Antibody Fv variants against a bacterial growth inhibitor

Target, a bacterial growth inhibitor (residues written without a prefix): MTSTVELGEVYVCVFPFTSGQAAKARPVLVLMDLGPDCLVCRITSVPHRGFLDLPVANWQEAGLEKPSTIRLSRLVTVEKPLLRLRIGRLAREDFDRVRALWNEKFRL

Starting Fv (heavy chain H: and light chain L:, each numbered sequentially): VH: EVQLVQSGAEVKKPGASVKVSCKASGYDFIYYYYHWVRQAPGQGLEWIGGISPQFDETIYRRKFQGRVTMTADTSTSTVYMELSSLRSEDTAVYYCARPSYDEGSYWGQGTLVTVSS VL: DVQVTQSPSSLSASVGDRVTITCRSSQSEQAEYNGAFLSWYLHKPGKAPQLLIYEASTRKSGVPDRFSGSGSGTDFTLTISSLQPEDFATYYCMQIDSNRLTFGQGTKVEIK

Structure prediction before any mutation:
């Protein structure tokens, strides 16, 4: 039985590197439960101002340790076991802004 | 900053229970995981369990399953650990902590619990 | 359950000595990711544990350069390049896995 994750939850995820560098743990935002896998995007404490970057207004509510940015340009599908640590859930205000940006920019 | 302040020392008899408190300040405590770690005399640090007020979730080390209960009170920003059926080997300093995957690690000052007849 | 084994349990050293402490995790599946959740703590009597190193090799802000962490997979090392008087303490590695904490048994560094 695969664990369920919920849209808007924040995990610390381990990303394998194709270059052979040591894996790094990074906070990620859960976007979709795919069964054995999960679609996520990165969260970073480095400021970014791209058109797919959103500052986390309530970063403490999200379980983050410092001011952070959601990077919707950094989408990845990961195996659920790589979601090693659940740390929080986005505040409603932050999630609504993620939803709005997603719906605006991700049109095919 | 997060500050974790624990209740004072306790002296208990074997078979009794002890309830240690840990008051968080500087943040809205409900959004973080809080852990309890103890150190018995001459021993290393030993994890007991953790609680997430946000997720209403507790995780206990198997060794303590059935003897430990962790709770949270959002109105006072306080987490509690209750350990029952105390034995002399439960004599230890008990710490609450909010550890992190990064450098944001916060610990209470410790609470000495002495179990003696 | 993850287990973490430290070596040695204790050592005697003089100021200025190089000290090396090792830590081995029992988590062998996807072990290349263990370091991301591997930390080192310093613990002195009467004080709370203090974080030194996180992510196996990253020093916490304010921690002196003489402390370094290394390793990957299941094997990790804390090195103190030139021991100072304030470094006599007990050191613990700790691994986080699925919101569970596992400490090594500790290494007591004593003055010779």
């Amino acid at each position: 039985m695969t664990s369920t994750v919920e849209l808007g939850e924040v995990y610390v995820c381990v990303f394998p590197f194709t270059s052979g560098q040591a894996a790094k743990a990074r906070p990620v935002l859960v976007l979709m439960d795919l069964g054995p896998d999960c679609l996520v995007c990165r969260i970073t404490s480095v400021p970014h101002r791209g058109f797919l970057d959103l500052p986390v207004a309530n970063w403490q509510e999200a379980g983050l340790e410092k001011p952070s940015t959601i990077r919707l340009s950094r989408l990845v599908t990961v195996e659920k076991p790589l979601l090693r640590l659940r740390i929080g859930r986005l505040a409603r205000e932050d999630f609504d802004r993620v939803r709005a940006l997603w719906n605006e920019k991700f049109r095919l | 900053e997060v500050q974790l302040v624990q209740s004072g020392a306790e002296v208990k008899k074997p078979g009794a229970s002890v309830k240690v408190s840990c008051k968080a300040s500087g943040y809205d405590f409900i959004y973080y995981y809080y852990h309890w770690v103890r150190q018995a005399p001459g021993q290393g640090l030993e994890w007991i369990g953790g609680i997430s007020p946000q997720f209403d979730e507790t995780i206990y080390r198997r060794k303590f399953q059935g003897r430990v209960t962790m709770t949270a009170d959002t109105s006072t920003s306080t987490v509690y650990m209750e350990l029952s059926s105390l034995r002399s080997e439960d004599t230890a300093v008990y710490y609450c902590a909010r550890p992190s995957y990064d450098e944001g690690s916060y610990w209470g000052q410790g609470t000495l619990v002495t179990v003696s007849s | 359950d993850v287990q973490v084994t430290q070596s040695p349990s204790s050592l005697s050293a003089s100021v200025g000595d190089r000290v090396t402490i090792t830590c081995r995790s029992s988590q062998s599946e996807q072990a290349e990711y263990n370091g991301a959740f591997l930390s080192w703590y310093l613990h002195k009597p009467g004080k709370a544990p203090q974080l030194l190193i996180y992510e196996a090799s990253t020093r916490k802000s304010g921690v002196p350069d003489r402390f370094s962490g290394s390793g990957s997979g299941t094997d990790f090392t804390l090195t103190i390049s030139s021991l100072q008087p304030e470094d006599f303490a007990t050191y613990y590695c700790m691994q986080i896995d699925s919101n569970r904490l596992t400490f090594g048994q500790g290494t007591k560094v004593e003055i010779k």

All the structures and binding effects described here were predicted by computation, and none was measured.

1. L:F37->D with L:E55->A was predicted to destabilize the complex, so the starting design remained the incumbent. In CDR-L1, L:F37 had rested against target V12, V14, A25, R84 and L85, while L:E55 in CDR-L2 formed a salt bridge with R26. The mutant could not be placed reliably, but a carboxylate facing that largely nonpolar patch and a lost ion pair were both plausible costs.

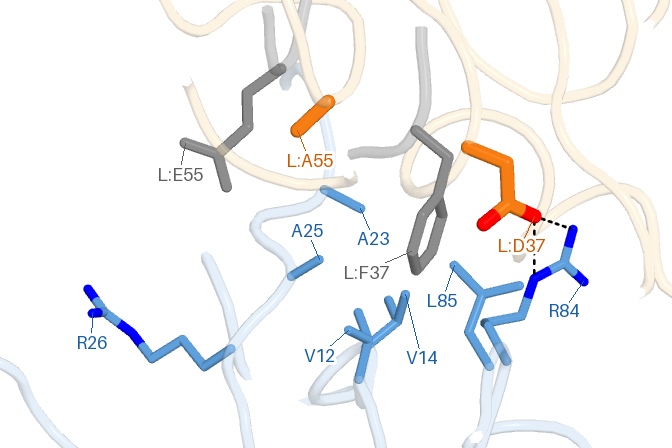
L:F37->D and L:E55->A near V12, V14, R26 and L85, with old side chains gray, new ones orange and target residues blue. In every panel, a dashed line is a polar contact in that particular model; the text counts only contacts that most of the models share.

2. L:Q30->Y in CDR-L1 gave a predicted gain and became the incumbent. The glutamine had only grazed the target, whereas tyrosine hydrogen-bonded to E79 and lay against the helical P81 and L82. The ring presumably filled unused space, outweighing the loss of a backbone hydrogen bond between L:S98 and R84.

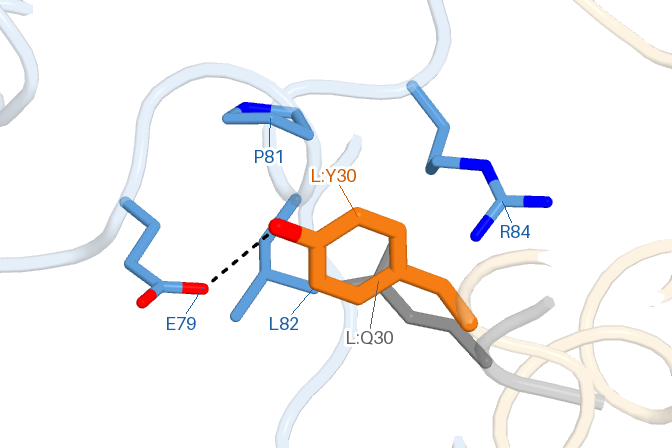
L:Q30->Y beside E79, P81 and L82.

3. L:Y30->F left predicted affinity essentially unchanged, and tyrosine stayed. Phenylalanine gave up the E79 hydrogen bond but still covered P81 and L82, while hydrogen bonds to R84 and R86 appeared elsewhere. The ring seemed to matter more than its hydroxyl.

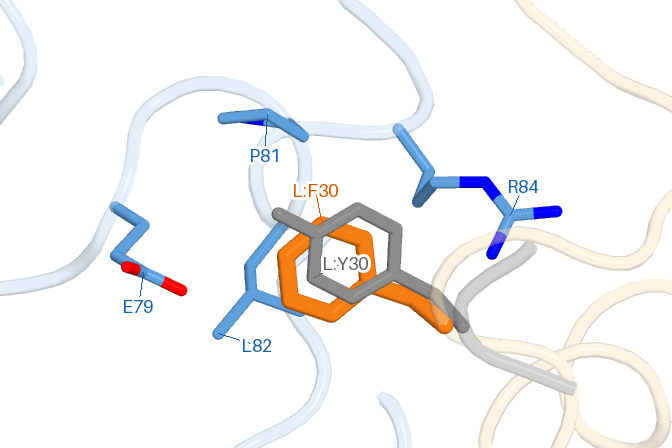
L:Y30->F with E79, P81 and L82.

4. H:Y32->Q with H:F55->E was computed to be unfavorable and was dropped. In CDR-H1, H:Y32 had contacted Q60 and G63 and hydrogen-bonded to the L64 backbone; glutamine hardly reached the target. In CDR-H2, glutamate replaced aromatic packing against R86 and G88 with salt bridges to R86 and R89. The new ion pairs apparently could not make up for two missing rings.

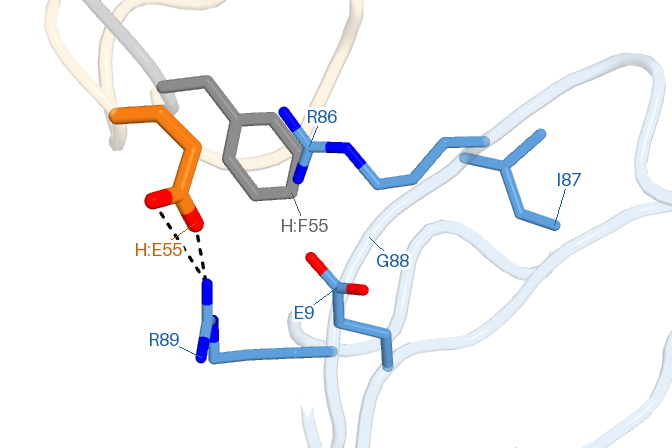
H:F55->E near R86, G88 and R89.

5. H:D28->Q with H:Y101->E produced a large predicted loss, and the incumbent stood. The backbone of H:D28 in CDR-H1 had hydrogen-bonded to Q60, and H:Y101 in CDR-H3 had leaned on the strand residues V12 and I87. No dependable binding geometry emerged, though burying a charge against those aliphatic side chains was a likely liability.

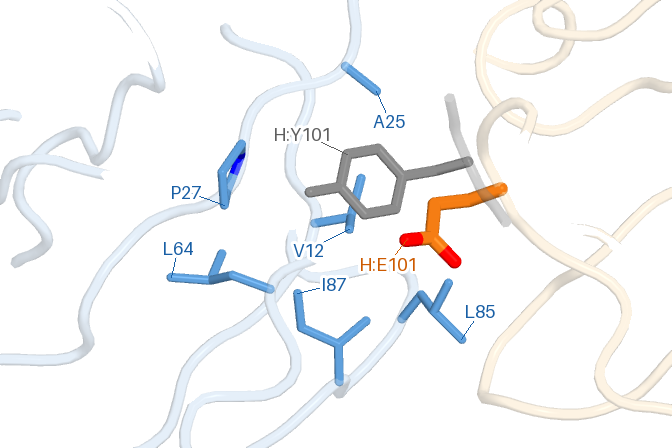
H:Y101->E near V12, L85 and I87.

6. H:Y101->L alone was expected to reduce affinity and was not kept. Leucine still touched V12 but met L85 instead of I87, and CDR-H1 lost contacts with Q60 and G63. Hydrophobicity alone seemed insufficient here, perhaps because the site needed the reach and flat face of tyrosine.

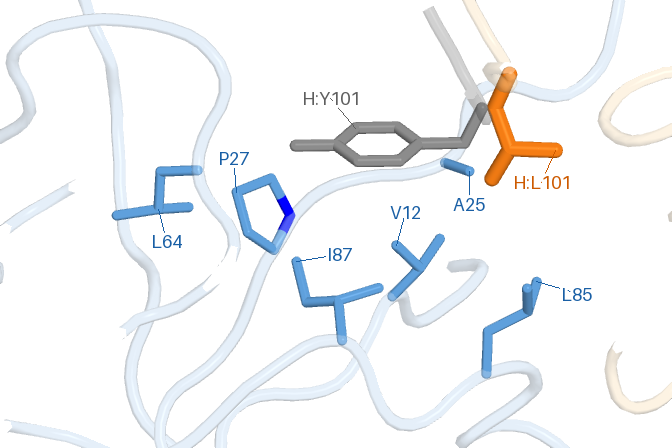
H:Y101->L among V12, L85 and I87.

7. H:D28->Y with H:Y31->K, both in CDR-H1, was predicted to destabilize the complex and was set aside. The new tyrosine lay against Q60 and E61. Lysine lost the hydrogen bond from H:Y31 to E61 and took over the contacts that H:Y32 had made with G63 and the L64 backbone, suggesting that the loop had mostly reshuffled its interactions.

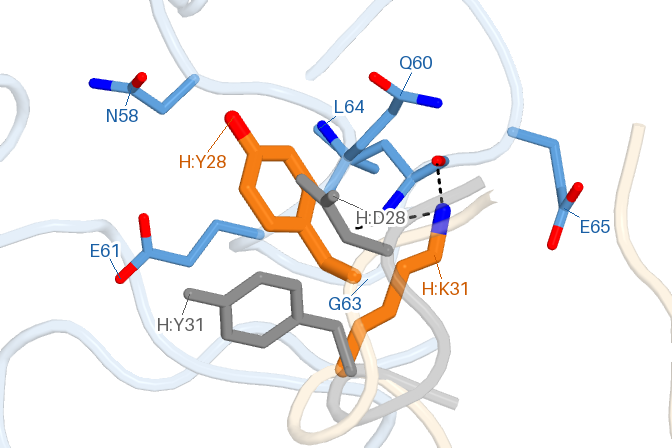
H:D28->Y and H:Y31->K beside Q60, E61, G63 and L64.

8. Pairing H:Y31->R with L:Y33->V brought a predicted loss, so neither was retained. Arginine bonded to the Q60 backbone but abandoned E61, and H:Y32 again lost its hold on G63 and L64. In CDR-L1, valine kept V14 and L82 and touched R84, but fell short of P16 and A23, which tyrosine had reached. Either mutation could have been responsible.

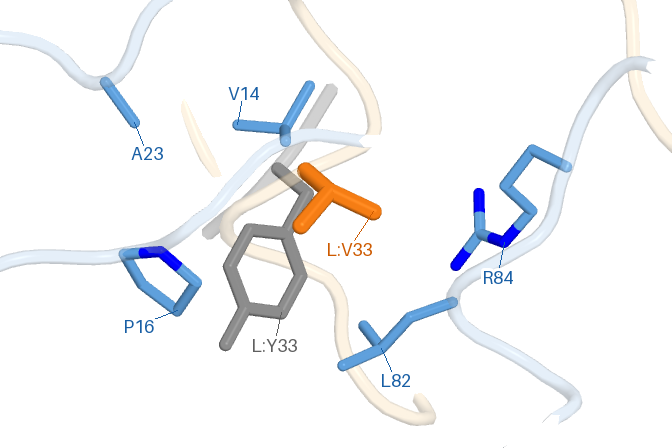
L:Y33->V near V14, P16, A23 and L82.

9. H:Y32->F with L:Y30->L was computed to be unfavorable, leaving the incumbent in place. Without a hydroxyl, H:F32 could not bond to the L64 backbone and only brushed Q60 and G63. L:L30 lost the E79 hydrogen bond and scarcely met P81 and L82. Both contact sites thus loosened, although the replacements were chemically mild.

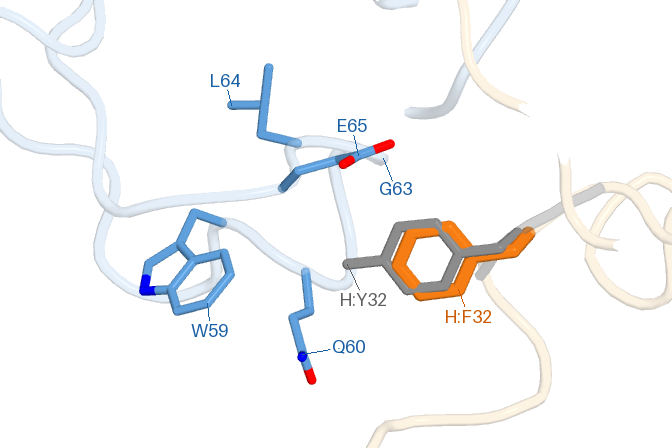
H:Y32->F beside Q60, G63 and L64.

10. H:Y31->R with L:F37->Q was expected to reduce affinity sharply and was discarded. The mutations removed one ring from Q60 and E61 and another from the patch around V12, V14 and L85. A polar amide probably suited that patch poorly, but the modelled complex was too uncertain to show any new contacts.

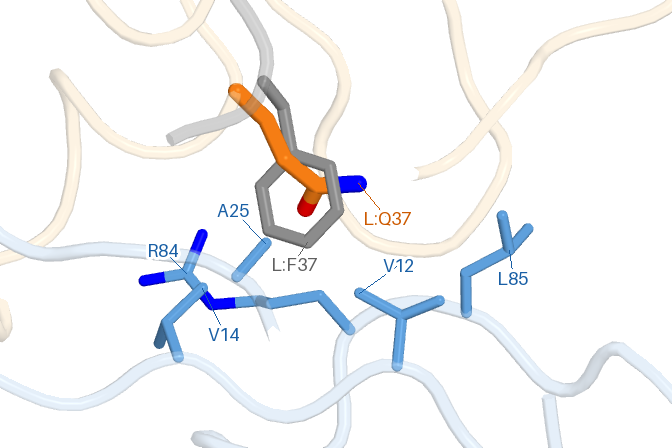
L:F37->Q near V12, V14, R84 and L85.

11. H:Y31->G with L:Y33->W was predicted to stabilize the complex greatly, and this mutant became the incumbent. Glycine surrendered the side-chain contacts with Q60 and E61 but made a main-chain hydrogen bond to the G63 backbone, perhaps because its small size and flexibility let the loop approach. Tryptophan kept V14, P16 and L82 and exchanged A23 for F15. Elsewhere, H:Y33 engaged R86 and I87, while L:E55 lost its salt bridge to R26. This comparison could not divide the gain between the two mutations.

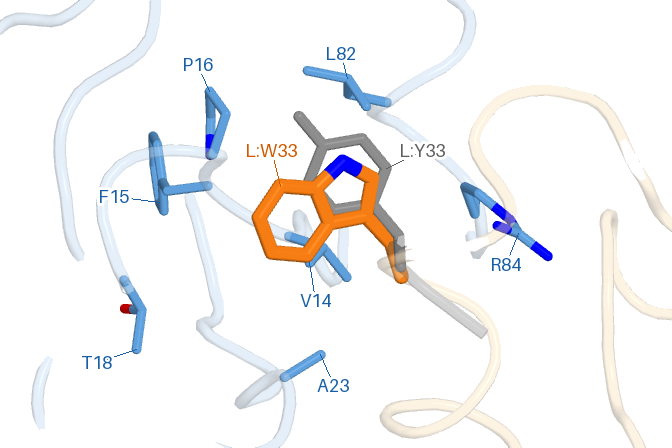
L:Y33->W with V14, F15, P16 and L82.

12. H:Y32->R with H:Y33->W, neighbors in CDR-H1, gave a predicted loss and was not carried forward. Arginine formed a salt bridge with E65 in place of the tyrosine's contacts with Q60, G63 and L64. Tryptophan bonded to the R86 backbone, but both this position and H:Y101 lost contact with I87. Once more, a new ion pair did not appear to repay lost packing.

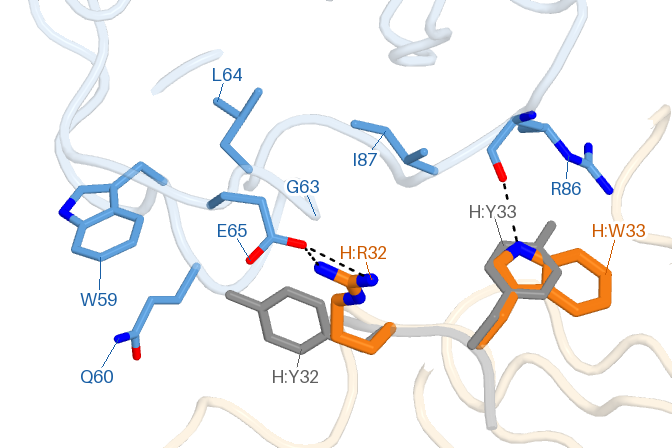
H:Y32->R and H:Y33->W near Q60, L64, E65, R86 and I87.

13. L:Q27->E with the reversion L:W33->Y was computed to be about neutral, and the incumbent stayed. L:Q27 in CDR-L1 had only skimmed R84, and glutamate found no lasting partner. Tyrosine traded F15 back for A23. Either ring therefore seemed adequate at L:33, hinting that glycine mattered more in mutant 11, although the accompanying mutation left this unproven.

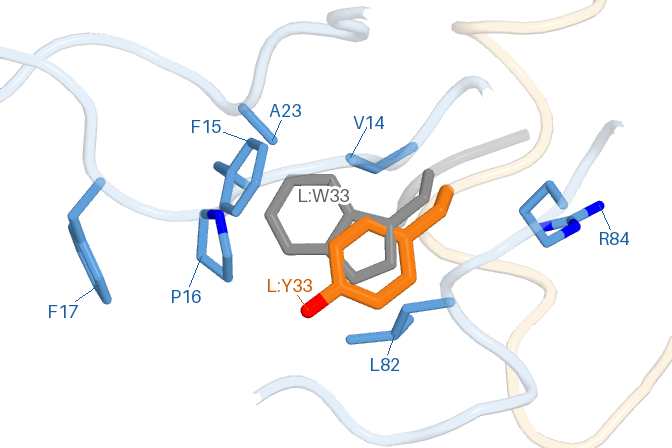
L:W33->Y beside V14, F15, P16 and A23.

14. L:W33->Y with L:I96->Y was expected to enhance affinity, and both entered the incumbent. L:Y33 again contacted V14, P16, A23 and L82. In CDR-L3, L:Y96 sat against L85 as isoleucine had, and L:F37 regained contact with A25. Given the neutral prediction for mutant 13, the broader ring at L:96 may have improved the fit, but it was never tested alone and its contacts offered little explanation.

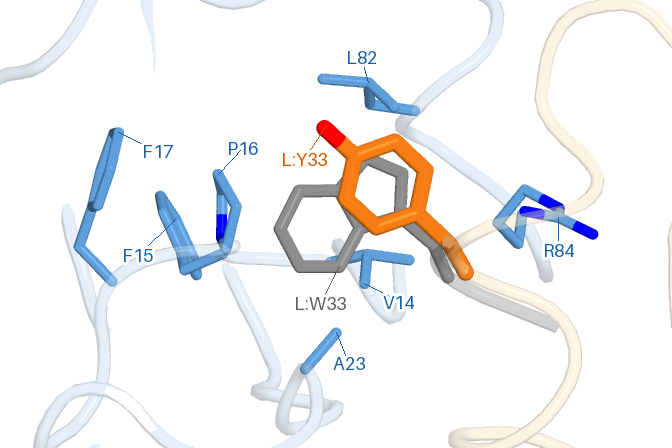
L:W33->Y with V14, P16, A23 and L82.

15. L:A36->V in CDR-L1 made no appreciable difference to predicted stability, so alanine was retained. Valine added V14 and A23 to the existing A25 contact. Elsewhere, H:R98 gained a salt bridge with E65, H:D102 lost one with K66, and hydrogen bonds to E65 and R84 disappeared, so the changes may have cancelled.

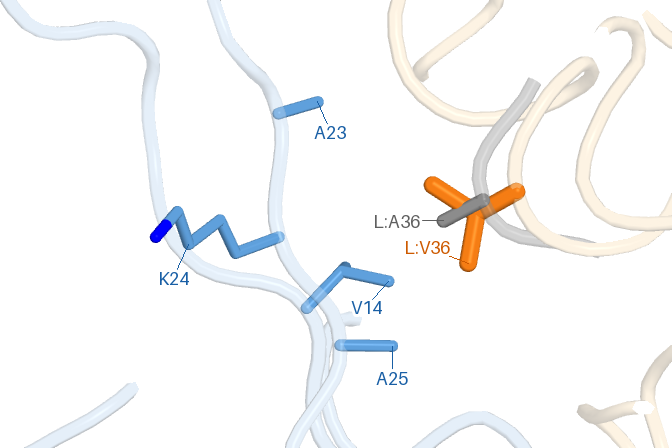
L:A36->V near V14, A23 and A25.

16. L:F37->V with L:N99->Q was computed to be strongly unfavorable and was rejected. Glutamine in CDR-L3 preserved the asparagine's hydrogen bond to the R86 backbone. Valine, however, kept only R84 and lost V12, V14, A25 and L85. Uncovering that nonpolar surface was the likelier cause, consistent with the other mutants that removed this ring.

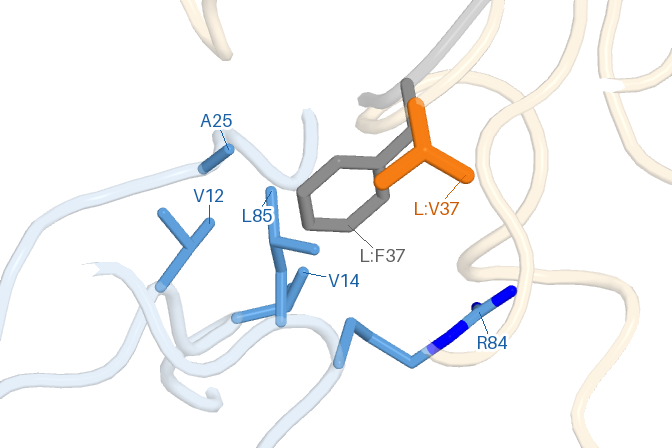
L:F37->V among V12, V14, A25, R84 and L85.

17. H:E57->G in CDR-H2 was predicted to destabilize the complex, and glutamate stayed. Its salt bridge with R86 vanished, and glycine made no persistent contact in return. The ion pair probably contributed directly, though added loop flexibility could also have played a part.

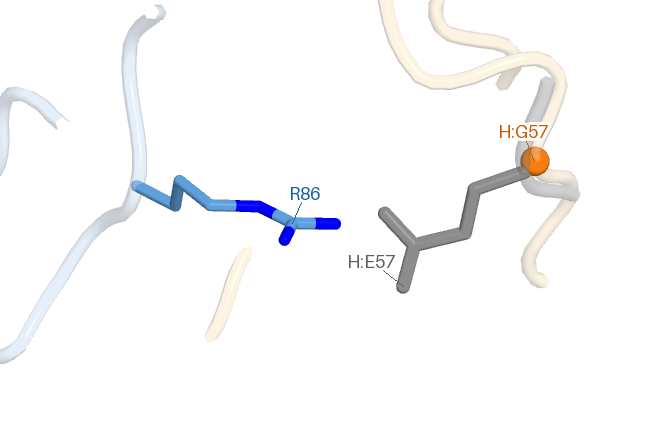
H:E57->G beside R86.

Mutant 14 ranked best overall, with a large predicted gain over the starting design, from which it differed by H:Y31->G, L:Q30->Y and L:I96->Y.

Its sequence: VH: EVQLVQSGAEVKKPGASVKVSCKASGYDFIGYYYHWVRQAPGQGLEWIGGISPQFDETIYRRKFQGRVTMTADTSTSTVYMELSSLRSEDTAVYYCARPSYDEGSYWGQGTLVTVSS VL: DVQVTQSPSSLSASVGDRVTITCRSSQSEYAEYNGAFLSWYLHKPGKAPQLLIYEASTRKSGVPDRFSGSGSGTDFTLTISSLQPEDFATYYCMQYDSNRLTFGQGTKVEIK

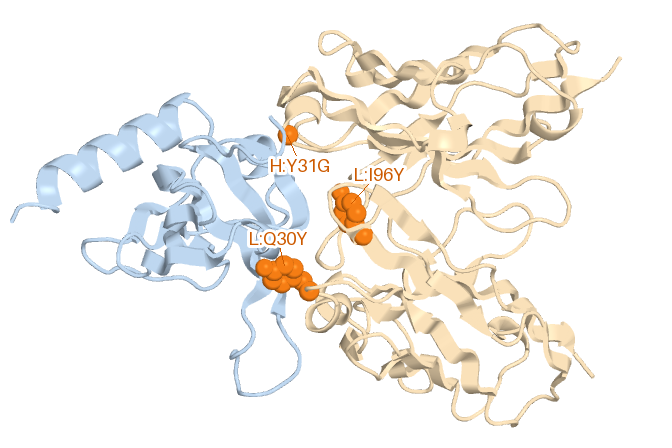
The whole final complex, with the target pale blue, the binder pale orange and the side chains that differ from the start as orange spheres.

Taken together, the predictions favored aromatic cover for the target's nonpolar strand surface, with L:F37 over V12, V14 and L85, and H:Y101 over V12 and I87. The best design also placed L:Y96 against L85. Nearby, they favored tyrosine or phenylalanine at L:30, against P81 and L82, and tyrosine or tryptophan at L:33, long enough to reach P16. Along target Q60 to L64, the preferred arrangement combined glycine at H:31 with tyrosine at H:32, both hydrogen-bonding to the target's backbone. Around R86, it combined an acidic H:E57 with the rings of H:Y33 and H:F55.

The predictions argued against charged, polar or smaller aliphatic replacements for the central rings, against trading aromatic packing for new salt bridges, and against removing the existing ion pair with R86. Long basic side chains at H:31 also appeared only in mutants with predicted losses. Because most mutations came in pairs, these preferences were firmest at L:30, H:101 and H:57, where single mutations changed the predicted affinity.